User: The target is a major carboxysome shell protein 1A family protein from Christensenella.

Target sequence: MAKKKETIGTGKARTSAAGQKKMPRVQKKDALGIVECRGITAAIEAADSMVKTANVEVIGSQKIGNALIYTAVIGEVDAVREAVKAGSETAQRLGELYAAHVMTRPDDTIFEIIEIISR

Starting binder: SEVVREIAELVDEIRRIGRDKGRVRNTLGYALMKLIAGEMSPEDAVVFLRRFLERVKEANANN

Computed backbone of the complex, before any changes:
Amino acid sequence: MAKKKETIGTGKARTSAAGQKKMPRVQKKDALGIVECRGITAAIEAADSMVKTANVEVIGSQKIGNALIYTAVIGEVDAVREAVKAGSETAQRLGELYAAHVMTRPDDTIFEIIEIISR
Amino acid sequence: SEVVREIAELVDEIRRIGRDKGRVRNTLGYALMKLIAGEMSPEDAVVFLRRFLERVKEANANN
């Protein structure tokens, strides 16, 4: 049982190599952002706004209920904050913003659970 | 980790036997949103998903 090191959150994207894009590039320094809104049009436009405004990657998007949809992004904390702000503003104009949140040091468990649920 | 594996097993079983696929998706999404918001720990999610799985099994057992 020699676990050494790892790092915090072990959630690092330990396997970001090799020609397969495995999802988690999680990182000890990646932040996680989420925007939840009502309406598919608002959700699509908010996600587009998030990725155009800042250097973030969408790692999951899922409907909750008939009208509620969330989009999750990762990246450096400042980029994630900027993306969530932009996505929230877009969601508010086009639909109904329900939640927006930035988690600056998410546990690796969260990223693994997102992958499990988003498949 | 053990908690992640248990969540994966619960999710797999819920998806396998859950007949209302929309309800399954909504319930899994709810748990994920609570986790991201910090309102539910991974261990809380295990408890929540086990309870949901029990309800799915009960619904299916009605023949």

Reply: All structures and binding effects here are computed estimates that only experiments could confirm.

User: Is this binder improved by I7→H + M33→F?

Reply: It appears not; predicted binding worsens. Binder I7, in helix 1, packs against target I113, while M33, in helix 2, lies against target I34, E36, I64 and Y70. The variant has no reliable pose, so neither mutation can be singled out.

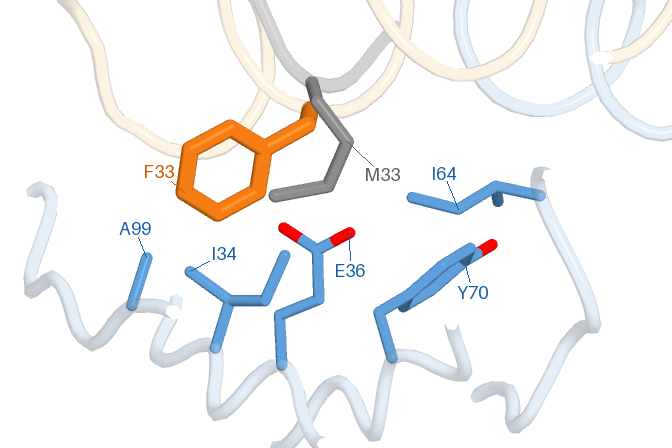
M33→F near target I34, E36, I64 and Y70, with the old side chain gray, the new one orange and target residues blue. The close-ups each come from a single predicted structure, whose polar contacts are dashed; the text follows the consensus of the predictions, so the two can differ.

User: With R25→Q, would the binder hold the target more firmly?

Reply: No, about as firmly in the model. This helix 2 position trades packing against target Q62 for a hydrogen bond to the backbone of K63, while binder I36 loses touch with target L32. The changes may cancel, and the starting design stays.

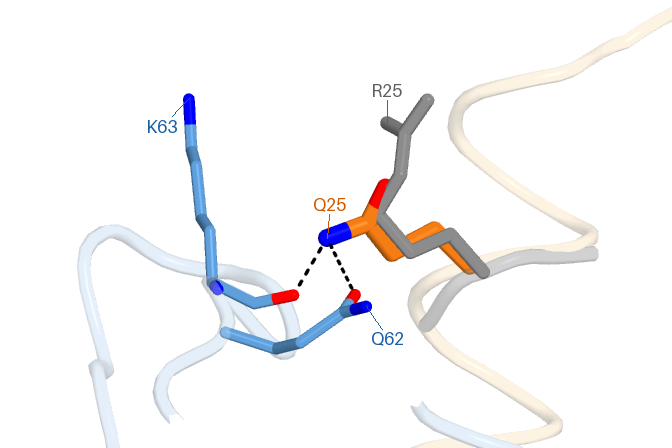
R25→Q beside target Q62 and K63.

User: How would you classify L32→F: enhancing, neutral or detrimental?

Reply: Detrimental, by prediction. Binder L32, in helix 2, rests on target Y70, I114 and I117. Phenylalanine keeps these and adds A72, and binder A37 and P42 gain contacts too. Extra contact does not explain a loss, though the rigid ring may fit awkwardly.

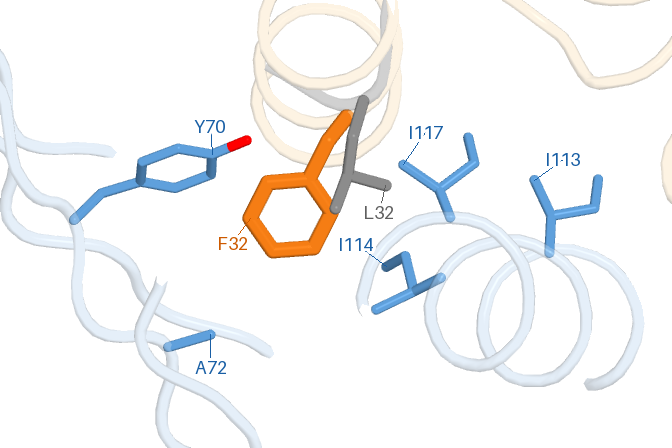
L32→F among target Y70, A72, I114 and I117.

User: Does M33→Y improve the binder?

Reply: It appears so; predicted binding strengthens. Tyrosine keeps methionine's packing on target I34, E36, I64 and Y70 and adds a hydrogen bond to E36, plausibly suiting a greasy patch with an acidic edge. The backbone of binder G29 also bonds to target Y70, while binder L35 reaches target I114 and P42 reaches I110. This becomes the best design so far.

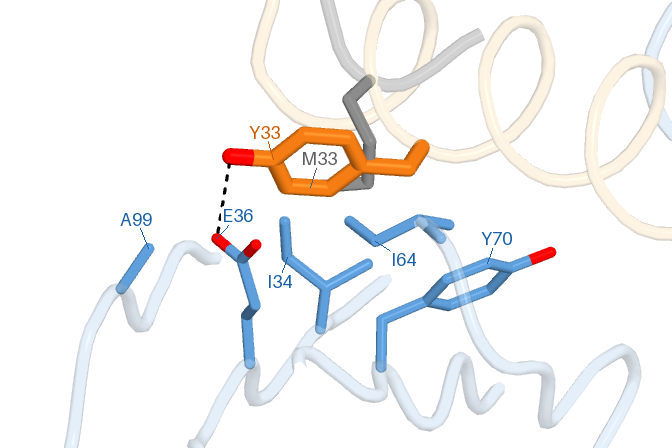
M33→Y among target I34, E36, I64 and Y70.

User: Would adding R15→S give a firmer hold?

Reply: No, a far weaker one is predicted. Binder R15, in helix 1, hydrogen-bonds to the backbone of target I116, I117 and R119, despite R119's like charge. Serine is probably too short to cap that helix end, and the model finds no dependable pose.

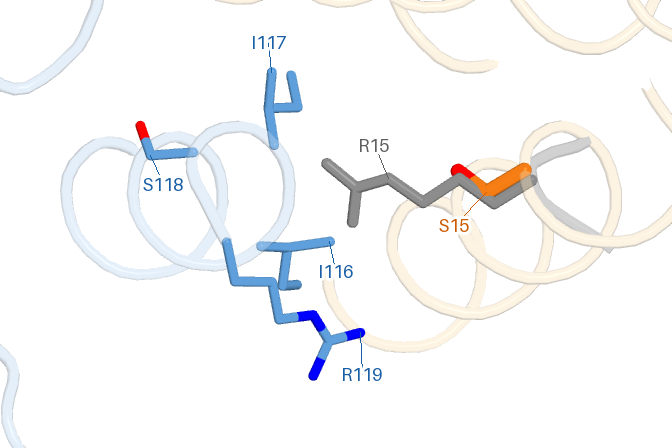
R15→S laid onto the earlier design's pose, near target I116, I117 and R119.

User: Is A37→G enhancing, neutral or detrimental?

Reply: Neutral, as modelled. Binder A37, in helix 2, only grazes target I34 and H101, so its methyl group probably contributes little. Glycine makes no lasting contact, and binder L35 loses target I114. The mutation is not kept.

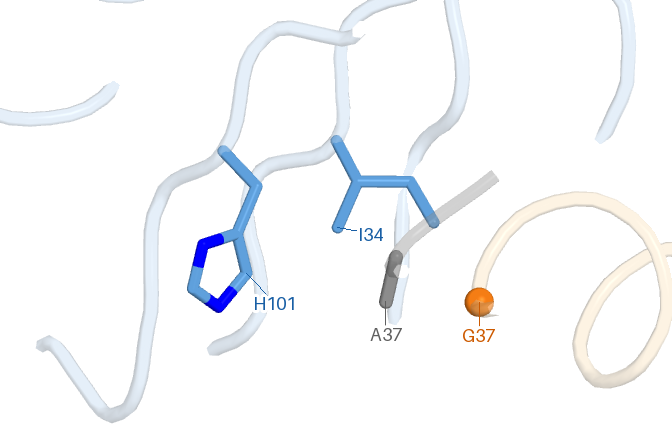
A37→G near target I34 and H101.

User: Is the binder improved by Y30→F + G38→A?

Reply: It appears not; computed binding worsens. Binder position 30, in helix 2, goes from no stable contact to brushing target Y70, while loop position 38 loses its faint touch on target M103. These small shifts neither explain the drop nor show which mutation causes it.

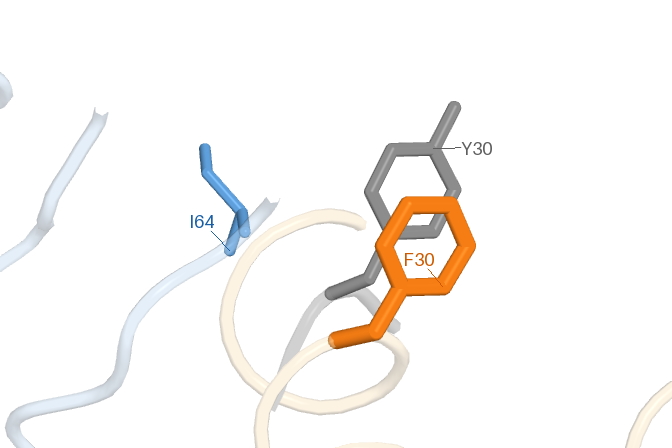
Y30→F near target I64.

User: Would R15→L make the binder grip more firmly?

Reply: No, far less firmly, the prediction says, and the pose becomes uncertain. Leucine's side chain cannot donate arginine's hydrogen bonds to the target backbone at I116, I117 and R119. With serine also failing, both reach and hydrogen bonding seem to matter.

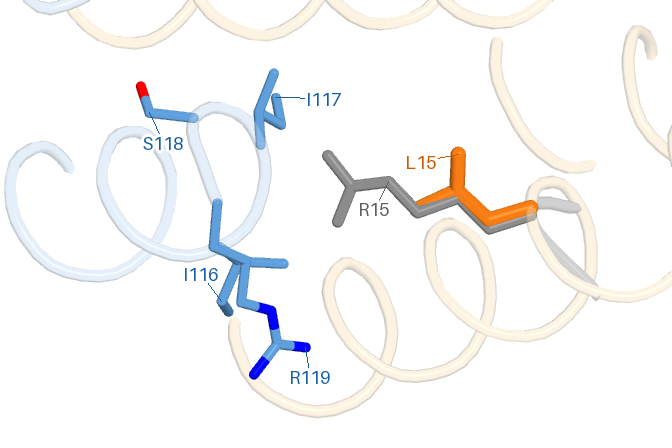
R15→L laid onto the earlier design's pose, near target I116, I117 and R119.

User: How would you classify N26→M?

Reply: Detrimental in the model. Binder N26, in helix 2, skims target Q62 and K63, whereas methionine packs against K63. A greasy side chain may gain little at this polar edge, but the contacts leave the cause open.

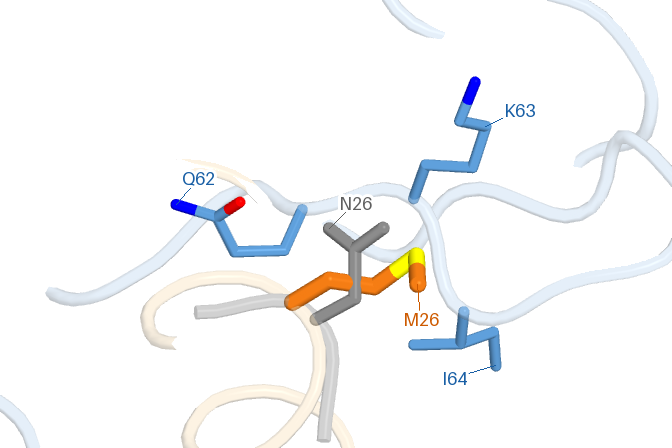
N26→M beside target Q62, K63 and I64.

User: Does A8→P + I36→R improve the binder?

Reply: It appears not; predicted binding worsens sharply, with no trustworthy pose. Binder A8 lies against target I116, and binder I36, in helix 2, against target L32, I34 and I114. Proline could disrupt helix 1 and arginine could bury a charge among hydrophobic residues; either might be responsible.

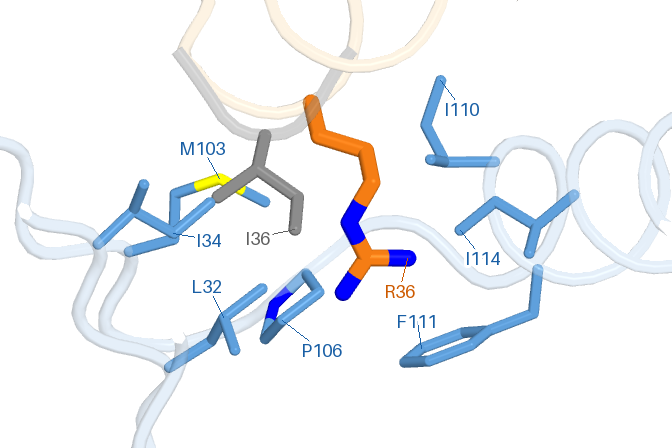
I36→R among target L32, I34, I110 and I114.

User: With V4→I, would the hold be firmer?

Reply: No, it is expected to be much weaker. Both side chains at this helix 1 position pack against target T109 and E112. Binder L35 loses target I114, but that also happens in the neutral A37→G round, so the contacts do not account for so large a drop.

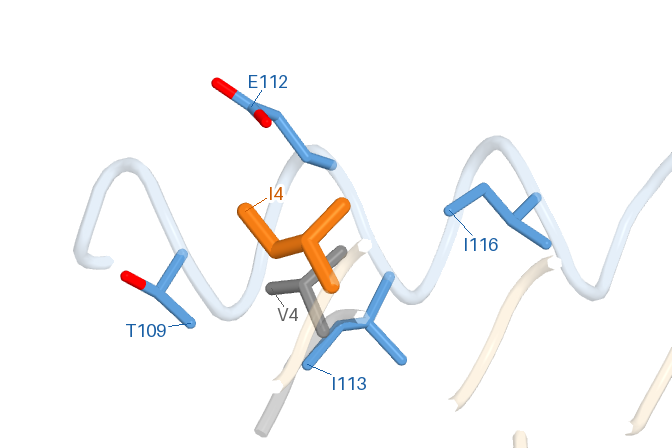
V4→I beside target T109 and E112.

User: Classify P42→D: enhancing, neutral or detrimental?

Reply: Strongly detrimental, by prediction. Binder P42, in helix 3, nestles against target T109, I110 and I113. Aspartate leaves the binder without a convincing pose, probably because a charge suits this largely nonpolar surface poorly.

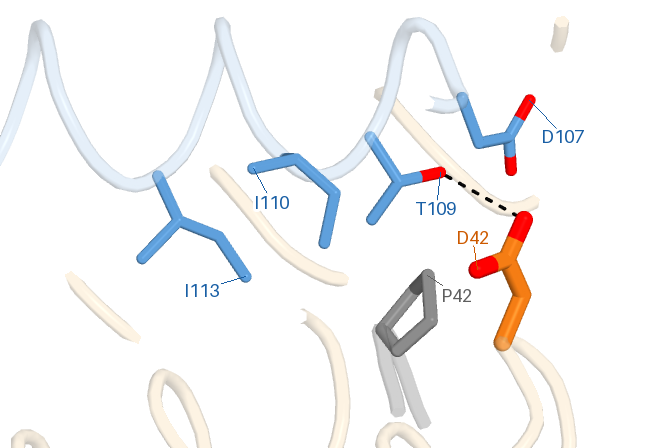
P42→D near target D107, T109, I110 and I113.

User: Is the binder improved by R25→H?

Reply: It appears not; modelled binding worsens greatly. In the best design so far, binder R25 only brushes target Q62, and histidine forms a hydrogen bond to it. That leaves the loss unexplained, but shows that a new hydrogen bond does not guarantee a gain.

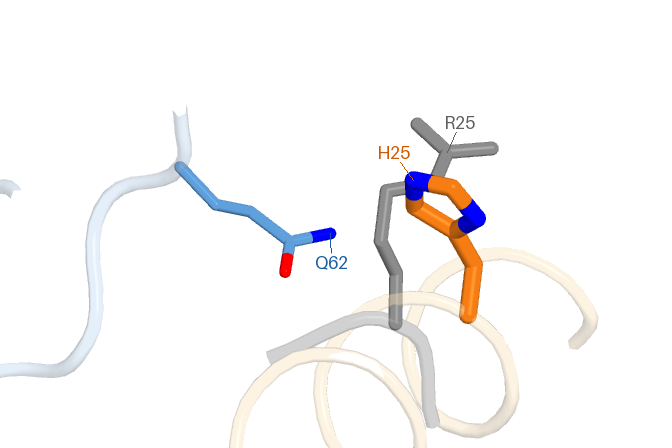
R25→H beside target Q62.

User: Would G29→S + Y30→F give a firmer grip?

Reply: No, a much looser one is computed. Binder position 29, in helix 2, loses its backbone hydrogen bond to target Y70 and packs on Q62 instead. Binder F30 grazes target I64, and L35 loses I114. Glycine may allow a closer approach, but Y30→F appears in both losing pairs that contain it and is never tested alone, so the blame stays unassigned.

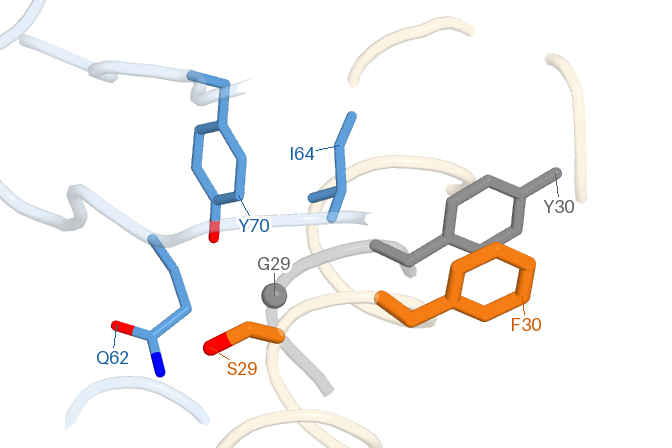
G29→S + Y30→F near target Q62, I64 and Y70.

User: Is L32→Q enhancing, neutral or detrimental?

Reply: Enhancing, according to the prediction. Glutamine retains leucine's packing on target Y70, I114 and I117 and adds hydrogen bonds to Y70 and S118. Unlike phenylalanine, it is slim and polar-tipped, which seems to suit a hydrophobic site bordered by hydroxyl groups. It joins Y33 in the best design so far.

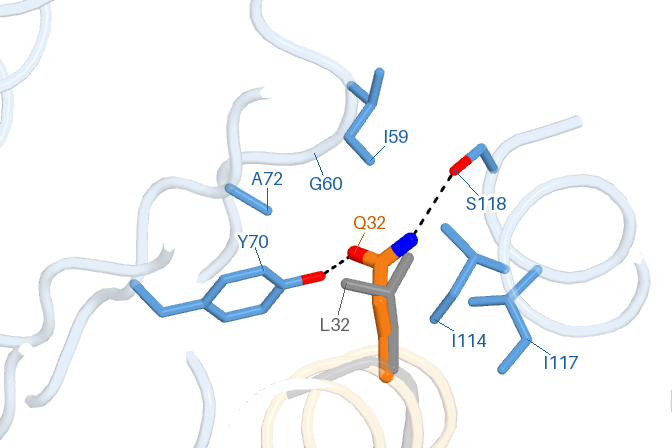
L32→Q among target Y70, I114, I117 and S118.

User: Does I7→A + K34→M improve the binder?

Reply: It appears so; predicted binding strengthens, and both are kept. Binder A7 still packs on target I113, though binder P42 no longer does. Binder position 34, in helix 2, makes no persistent target contact before or after. The contacts offer no clear reason, and neither mutation can take the credit alone.

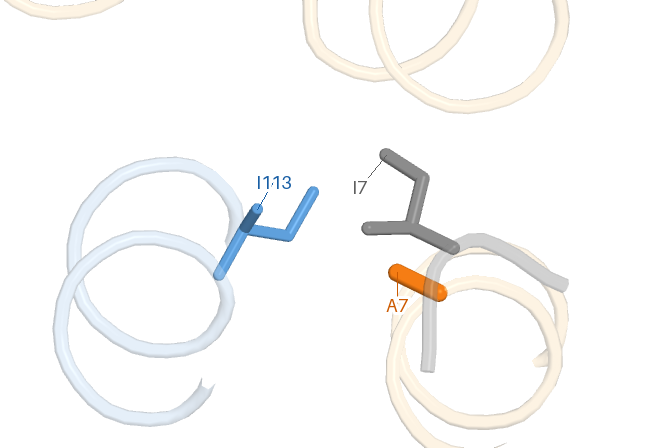
I7→A beside target I113.

User: Which design is best overall, and what does this target want?

Reply: The best carries I7→A + L32→Q + M33→Y + K34→M. It is predicted to bind far better than the start, with a confidently modelled interface.

Final binder: SEVVREAAELVDEIRRIGRDKGRVRNTLGYAQYMLIAGEMSPEDAVVFLRRFLERVKEANANN

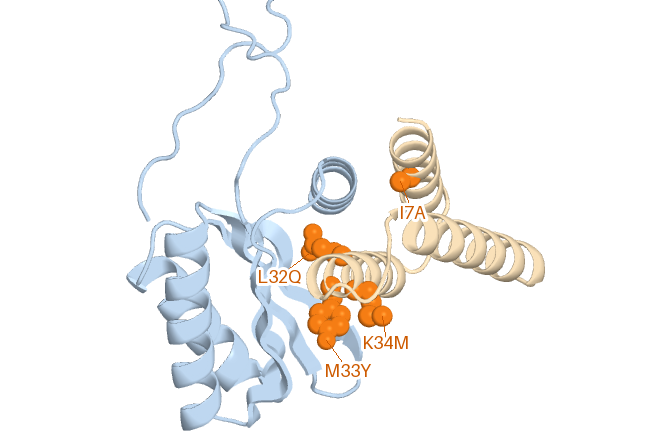
The whole final complex, with the target pale blue, the binder pale orange and the side chains that differ from the start as orange spheres.

The predictions favor compact nonpolar side chains along the target's last helix: binder V4 against T109 and E112, A7 against I113, A8 and V11 against I116, and P42 against T109 and I110. Arginine at binder position 15 is favored for bonding to the backbone at that helix's end.

In binder helix 2, they favor hydrophobic L35 against target I113 and I114, and I36 against target L32, I34 and I114. Nearby, the preferred side chains keep their packing while adding hydrogen bonds: binder Q32 to target Y70 and S118, and binder Y33 to target E36. Binder G29 supplies a backbone bond to target Y70.

On the binder, the predictions argue against serine or leucine at 15, aspartate at 42, isoleucine at 4, histidine at 25, methionine at 26 and phenylalanine at 32. Proline at 8, arginine at 36 and serine at 29 are also suspect, though each is seen only alongside another mutation.